Interviewer: An exposed phenylalanine sits amid the strands of this site on IcmL, a Legionella type IV secretion protein. The target sequence is: MKKLLGTVCLVVSSYAMASTQTNYMFFQSDSQAQLVKNADSSYTLTLQNPPNYLSYFSDRPVRSTGLVSLSEFLKLWTDNSIKDNFKEVPPNVAFAMMPASGKQQNFVAVVSSPHYKNNEVSYKLAIIDKQTIQTGKMTHVDAFFDNIPWNPGGFGHSKE

The starting binder, a helical minibinder, is: GRRAARRRRRQGDPNRQKLMLYLAPLLQALKSIKNIIAAGGSLSKEEIDEKYNKVLAALKDYKENNDLDDDDEDSVDAITYYAEVQQQAFRAQ

Computed backbone of the complex, before any changes:
């Protein structure tokens, strides 16, 4: 069937549903942090001197990767124009970090309540399972944020 | 909405958690490779390329050894693309 070009054009022209949202994931790293257990059994993670940019990744419907500024990233919790943003549906985040004991700990938490002040960003962590988490000084902190379906106006960096 | 309900369900999904814990160290590895390149170390192009290939192989292995739903497969594909873009940028230097 070599005459499918016209049919494909008709399928493409039904573009009324083209307001598709792209699923973005994010990766944040920091060399030093402090982890404190709160009275309600959540944790506060404070990243010290966080890098100004995070990596982002998507595949469908738009395949993209690049950098997003920390300030733009934090708007995911506060921008009410973003449907189902990180305030409404806080993300799962996979953490890896090195406590003073030298035994790396890995866990997944629901992350909420970001606060940026004095070149530090803090997060509230609700650990998904009931494992014991070491507290205190952490190094080699990596945070992998689960995706958000989003249609951003642009991250400020071109695709690589 | 439907997307919000799906994200809330995924917060307790042990398969999604397993995937995220698998992908996080691969992202760490990609960052380490970029740091090695930026430092101007003594590794050859072939040695750097092999480091990227190991990350890509781990992503492929996960897809082959796990029965992924569409959302999980898309996430692996996004990180695979991220790794491939980095590798191609390195090869072009």
């Amino acid at each position: 069937m070599k005459k499918l070009l016209g049919t494909v054009c008709l399928v493409v022209s039904s573009y009324a549903m083209a307001s598709t949202q792209t699923n973005y994931m994010f990766f944040q790293s920091d060399s030093q942090a402090q982890l404190v257990k709160n009275a309600d059994s959540s944790y506060t993670l404070t990243l010290q001197n966080p890098p100004n940019y995070l990596s982002y990744f998507s595949d469908r419907p738009v395949r993209s990767t690049g950098l997003v500024s920390l300030s733009e990233f934090l708007k995911l919790w506060t921008d009410n124009s973003i449907k189902d943003n990180f305030k409404e549906v806080p993300p799962n985040v996979a953490f890896a970090m090195m406590p003073a004991s030298g035994k790396q700990q890995n866990f997944v938490a629901v992350v909420s309540s970001p606060h940026y002040k004095n070149n530090e960003v803090s997060y509230k962590l609700a650990i998904i399972d009931k494992q014991t988490i070491q507290t205190g000084k952490m190094t080699h902190v990596d945070a992998f944020f689960d995706n958000i379906p989003w249609n951003p106006g642009g991250f400020g960096h071109s695709k690589e | 909405g439907r997307r919000a309900a799906r994200r809330r369900r995924r917060q307790g999904d042990p398969n999604r958690q397993k995937l995220m814990l698998y992908l996080a160290p691969l992202l760490q590895a990609l960052k380490s490779i970029k740091n090695i390149i930026a430092a101007g170390g003594s590794l050859s192009k072939e040695e750097i390329d092999e480091k990227y290939n190991k990350v890509l192989a781990a992503l492929k292995d996960y897809k082959e050894n796990n029965d992924l739903d569409d959302d999980d497969e898309d996430s692996v594909d996004a990180i695979t693309y991220y790794a491939e873009v980095q590798q191609q940028a390195f090869r072009a230097q």

Designer: That residue is the target's Phe144, and the binder's second and fourth helices lie over it. Every structure and outcome here is computed, and none is measured. Each design is compared with the best so far, the template.

Interviewer: The binder's Met20, in helix 2, rests on target Asn92, Val93, Ala94, Phe144 and Asp146. What would you expect from M20Y?

Designer: Much weaker predicted binding. Tyrosine hydrogen-bonds to target Asp146, but the binder shifts and helix 1 loses contacts. The rigid ring probably fits poorly where methionine can bend.

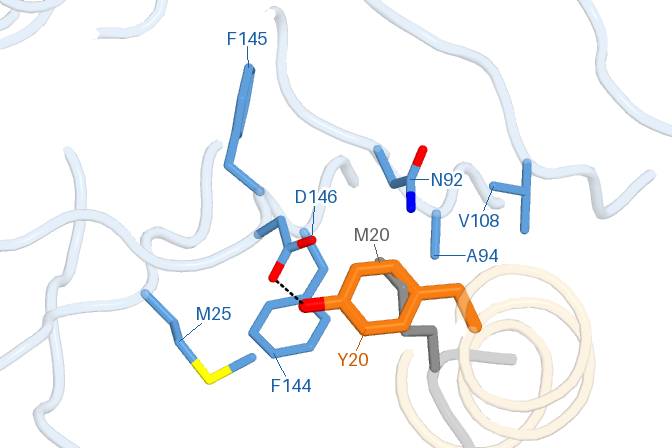
M20Y near target Ala94, Phe144 and Asp146, with the old side chain gray, the new one orange and target residues blue. Each close-up shows one of several predicted models, with close polar atoms joined by dashes; only those that persist from model to model count as bonds in the text.

Interviewer: Does M20K, at that same spot, improve, impair or maintain binding?

Designer: It likely impairs it. Lysine keeps methionine's neighbors, adding a salt bridge to target Asp146 and a hydrogen bond to Asn92's backbone. These may not repay partly burying a charge.

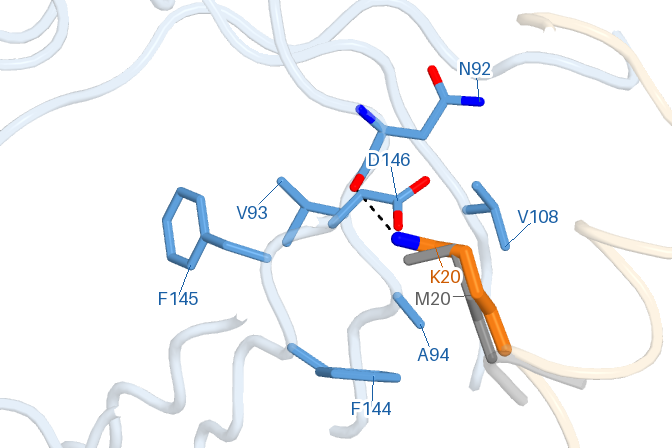
M20K beside target Asn92, Phe144 and Asp146.

Interviewer: In helix 4, Tyr81 lies against target Arg63, Ser64 and Thr65. Would Y81P bind less well than the template?

Designer: Yes, far less well, by prediction. Proline makes no lasting contact, and the binder's Tyr82 and Val85 lose contacts too. It probably distorts the helix as well.

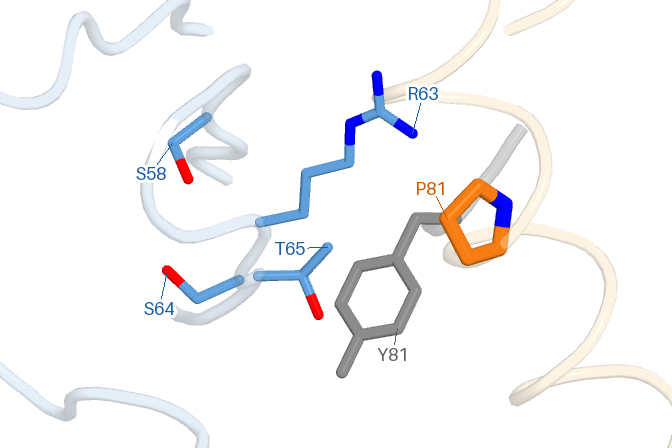
Y81P with target Arg63, Ser64 and Thr65.

Interviewer: The binder's Arg16 forms a salt bridge with target Asp146, and its Ile79 touches Phe144. Does R16Q+I79L raise binding?

Designer: No, predicted binding drops sharply. Glutamine hydrogen-bonds to target Asn92 and Asp146, leucine meets Phe57 instead, and the binder shifts. Losing the charge pair may matter, but either mutation could be responsible.

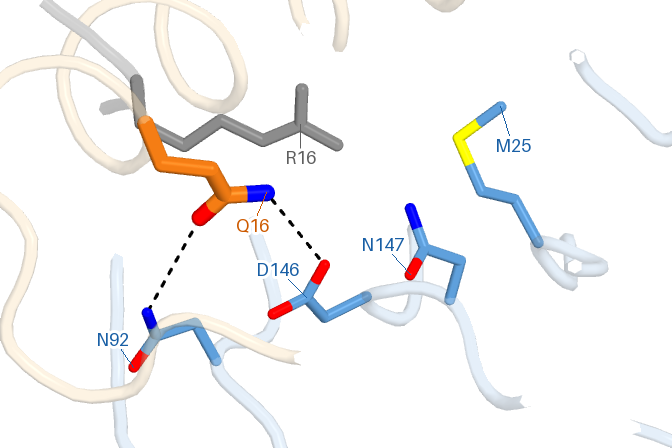
R16Q near target Asn92 and Asp146.

Interviewer: The binder's Gln28 hydrogen-bonds to target Asp142. Its Tyr82 bonds to Ser55 and leans on Phe57 and Thr65. What should Q28M+Y82V do?

Designer: Probably weaken binding greatly. The model finds no reliable placement for the binder, so new contacts can't be read. Both polar groups and an aromatic ring go at once.

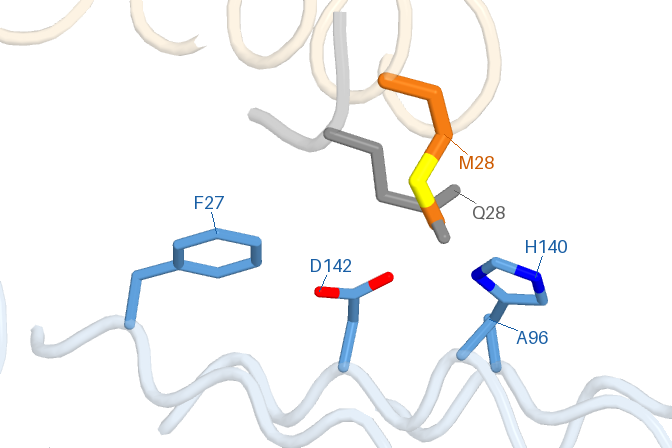
Q28M, overlaid on the template's pose, near target Phe27 and Asp142.

Interviewer: The binder's Leu27 sits among target Phe27, Phe57 and Phe144. What's your estimate for L27F?

Designer: It likely impairs binding severely. The new ring touches the same three residues, so the contacts don't explain it. Perhaps the space suits only the smaller leucine.

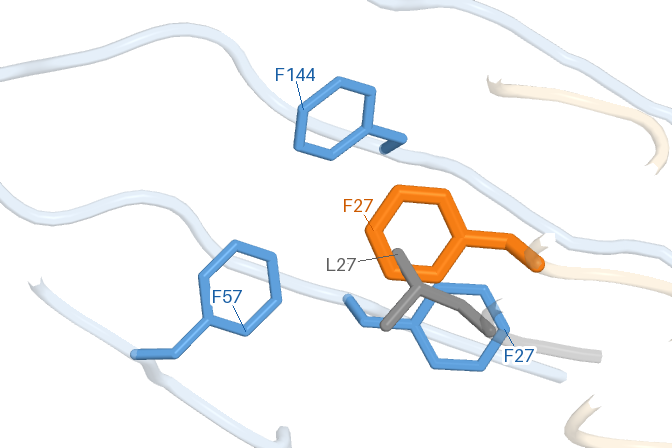
L27F among target Phe27, Phe57 and Phe144.

Interviewer: Ala78, in helix 4, contacts target Phe57, Ser58 and Asp59. Would A78G bind less well?

Designer: No, it's predicted to bind better, and it becomes the template. Glycine only grazes the target, but the binder's Asp74 gains a backbone-to-backbone hydrogen bond with target Arg60, and Ser75 bonds to target Asp59. Removing the methyl may let the helix settle against that loop.

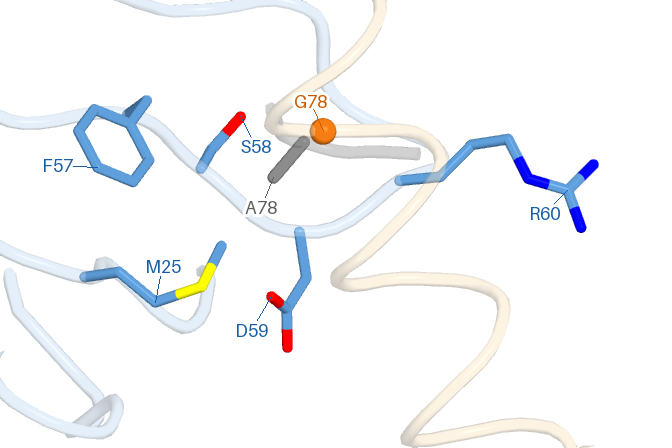
A78G beside target Phe57, Ser58, Asp59 and Arg60.

Interviewer: The binder's Arg16 still pairs with target Asp146. Does R16Y raise binding?

Designer: It doesn't; the prediction is much lower. Tyrosine touches target Asn92 and hydrogen-bonds to Asp146. Both replacements here give up the salt bridge, suggesting the positive charge matters.

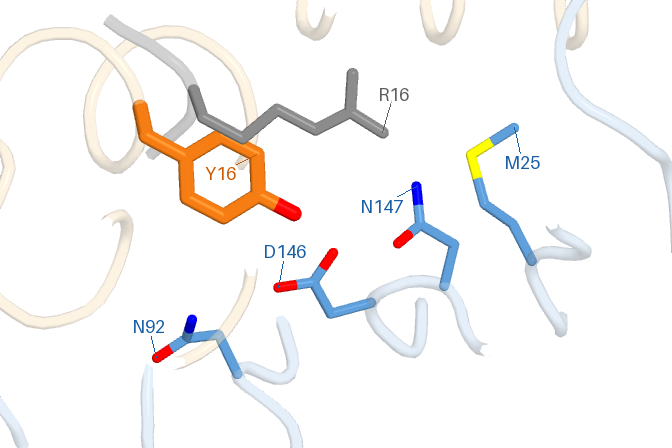
R16Y with target Asn92 and Asp146.

Interviewer: The binder's Asp74 lies along target Asp59 and Arg60, and its Tyr81 on Arg63 and Thr65. What do you expect of D74W+Y81Q?

Designer: Probably far weaker binding. Tryptophan stays against the target loop but loses the backbone bond to Arg60, while glutamine hardly reaches Arg63. Either loss could loosen helix 4.

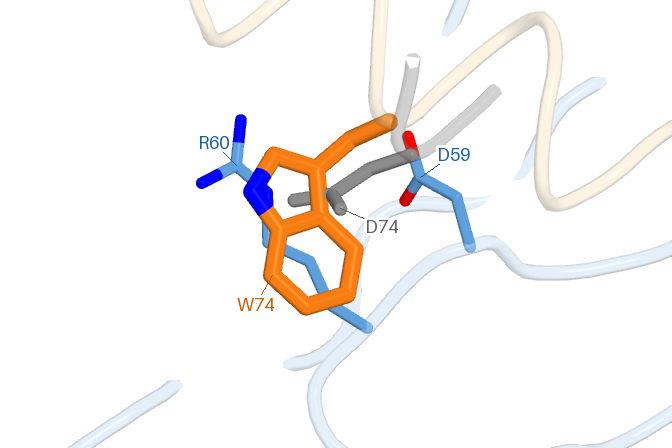
D74W next to target Asp59 and Arg60.

Interviewer: The binder's Ser75 touches target Met25 and bonds to Asp59. Does S75K improve, impair or maintain binding?

Designer: It likely impairs it badly. Lysine reaches target Asp146 and Asn147, forming a salt bridge and a hydrogen bond, but the bonds to Asp59 and Arg60's backbone disappear. Those seem more valuable.

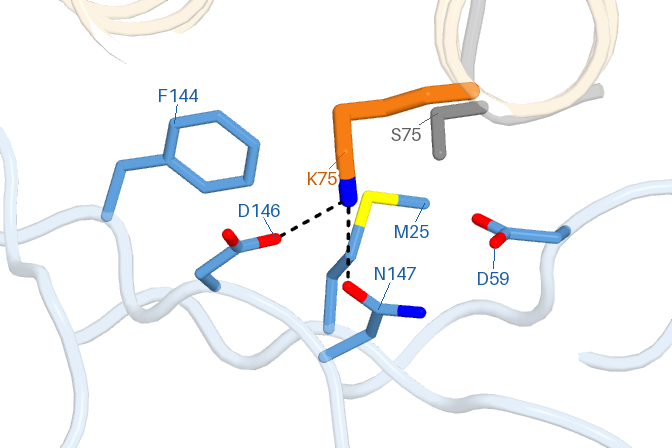
S75K among target Met25, Asp59, Asp146 and Asn147.

Interviewer: Take that serine again, plus the binder's Tyr82, bonded to target Ser55. Would S75D+Y82E bind less well?

Designer: Yes, far less well in the model. Aspartate bonds to target Asn147 but sits near Asp59 and Asp146, which presumably repel it. Glutamate bonds to target Thr65 and gives up Ser55. Their effects can't be separated.

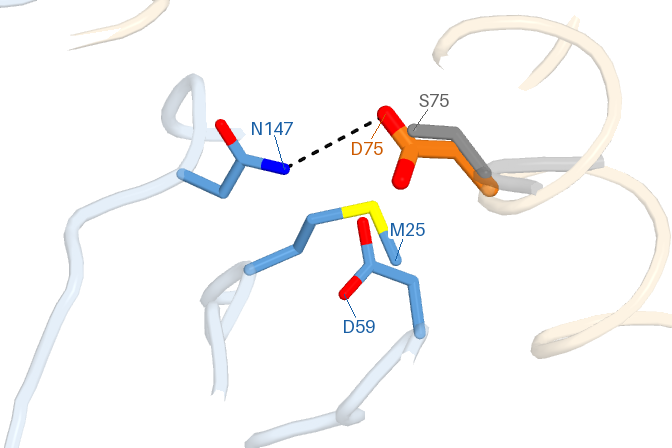
S75D near target Met25, Asp59 and Asn147.

Interviewer: Y82F removes only the hydroxyl that bonds to target Ser55. Does it raise binding?

Designer: No, it's predicted to lower it. The ring still meets target Ser55, Phe57 and Thr65, so the missing hydrogen bond is the likely cost.

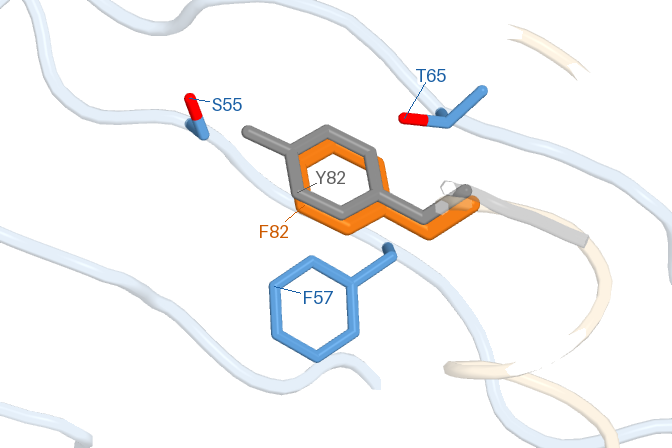
Y82F against target Ser55, Phe57 and Thr65.

Interviewer: Back at the binder's Ser75, between target Met25 and Asp59, what would S75F do?

Designer: Probably weaken binding. The ring contacts target Met25, Phe144 and Asn147, which may partly offset losing the Asp59 bond.

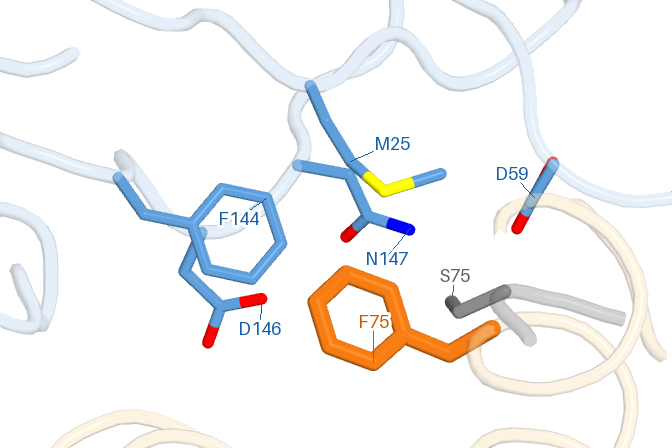
S75F with target Met25, Asp59, Phe144 and Asn147.

Interviewer: And your estimate for S75V, closer to that serine in size?

Designer: Likely a large impairment. Valine touches only target Met25. Every replacement here loses the bond to Asp59, which points to serine's hydroxyl as the useful feature.

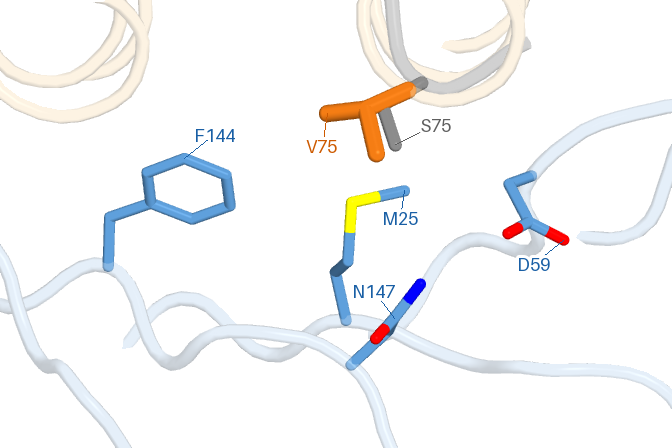
S75V beside target Met25 and Asp59.

Interviewer: In helix 2, Leu23 touches target Phe144 and Gln28 bonds to target Asp142. Would L23F+Q28K bind less well?

Designer: Yes, that's the prediction. Phenylalanine keeps the Phe144 contact, while lysine forms a salt bridge with target Asp142 and bonds to His140's backbone. These contacts don't account for the decline, and neither mutation is isolated.

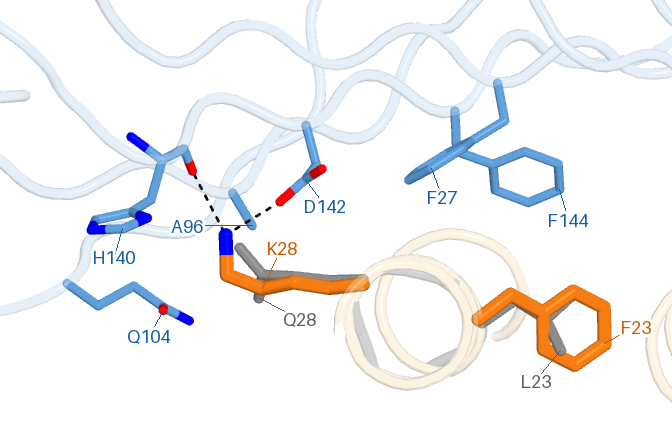
L23F+Q28K near target His140, Asp142 and Phe144.

Interviewer: The binder's Gly1 just brushes target Lys83, and Ala24, in helix 2, touches target Phe144. Does G1S+A24L raise binding?

Designer: It does in the model, giving a new template. Serine hydrogen-bonds to target Asp84, and leucine spreads over Ala94, Phe95, Ala96 and Asp142. Leucine plausibly fills spare room above the strands, though the credit belongs to the pair.

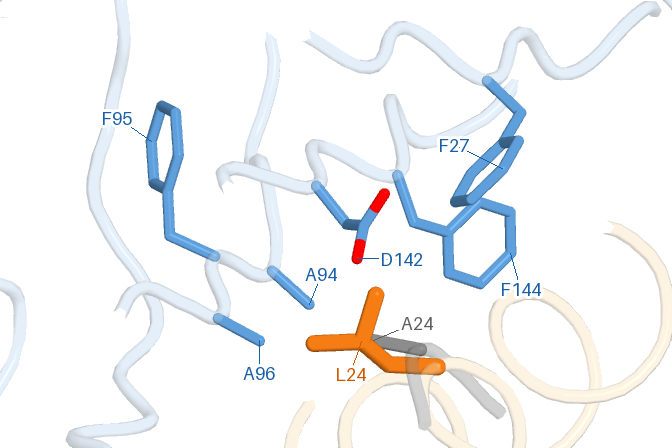
A24L over target Ala94, Phe95, Ala96 and Asp142.

Interviewer: Gln11, in helix 1, bonds to target Pro90's backbone and, through its own backbone, to Asn92. What would you expect from Q11R?

Designer: Probably little change, so the template stays. Arginine keeps both bonds and adds contact with target Pro90 and Val110. Preserving those bonds may be what counts.

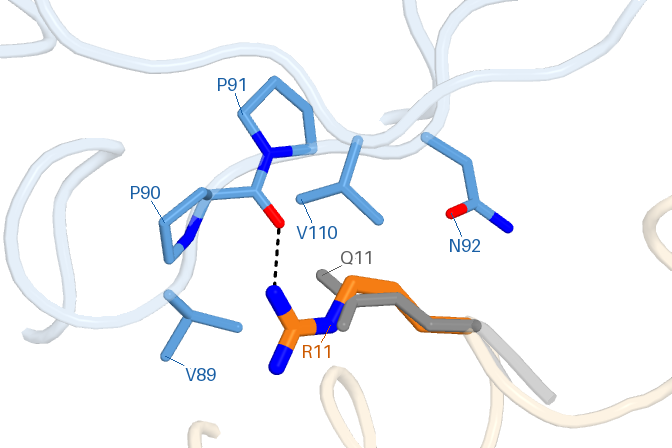
Q11R beside target Pro90, Asn92 and Val110.

Interviewer: Which design comes out best overall?

Designer: The one carrying G1S+A24L+A78G, with a confidently modelled interface and far better predicted binding than the start. Its sequence is: SRRAARRRRRQGDPNRQKLMLYLLPLLQALKSIKNIIAAGGSLSKEEIDEKYNKVLAALKDYKENNDLDDDDEDSVDGITYYAEVQQQAFRAQ

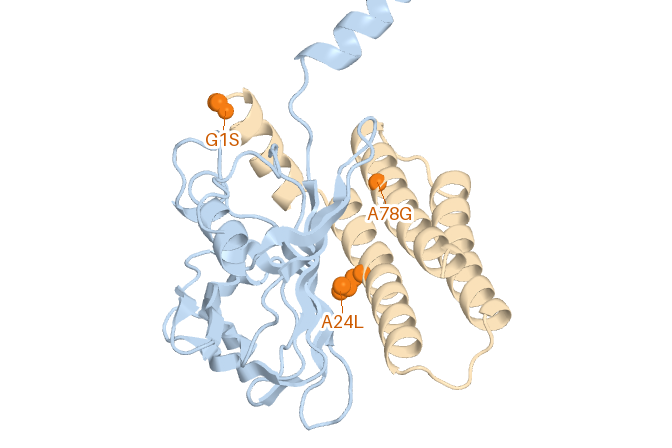
The final complex, with the target pale blue, the binder pale orange and the changed side chains as orange spheres.

Interviewer: So what does this target want from a binder?

Designer: The predictions favor nonpolar, non-aromatic side chains on helix 2 over the target's strands: Met20 and Leu27 against target Phe144, and Leu24, introduced along with Ser1, over target Ala94 to Ala96. At the edges, they favor the binder's Arg16 pairing with target Asp146, Ser75 bonding to Asp59, and Tyr82 bonding to Ser55. Glycine at binder position 78 appears to help helix 4 meet the target loop, Tyr81 seems worth keeping, and position 11 accepts glutamine or arginine.

They disfavor rings at binder positions 20 and 27, lysine at 20, proline at 81, and trading Ser75 for something larger or charged. A new salt bridge alone is no assurance of better predicted binding here.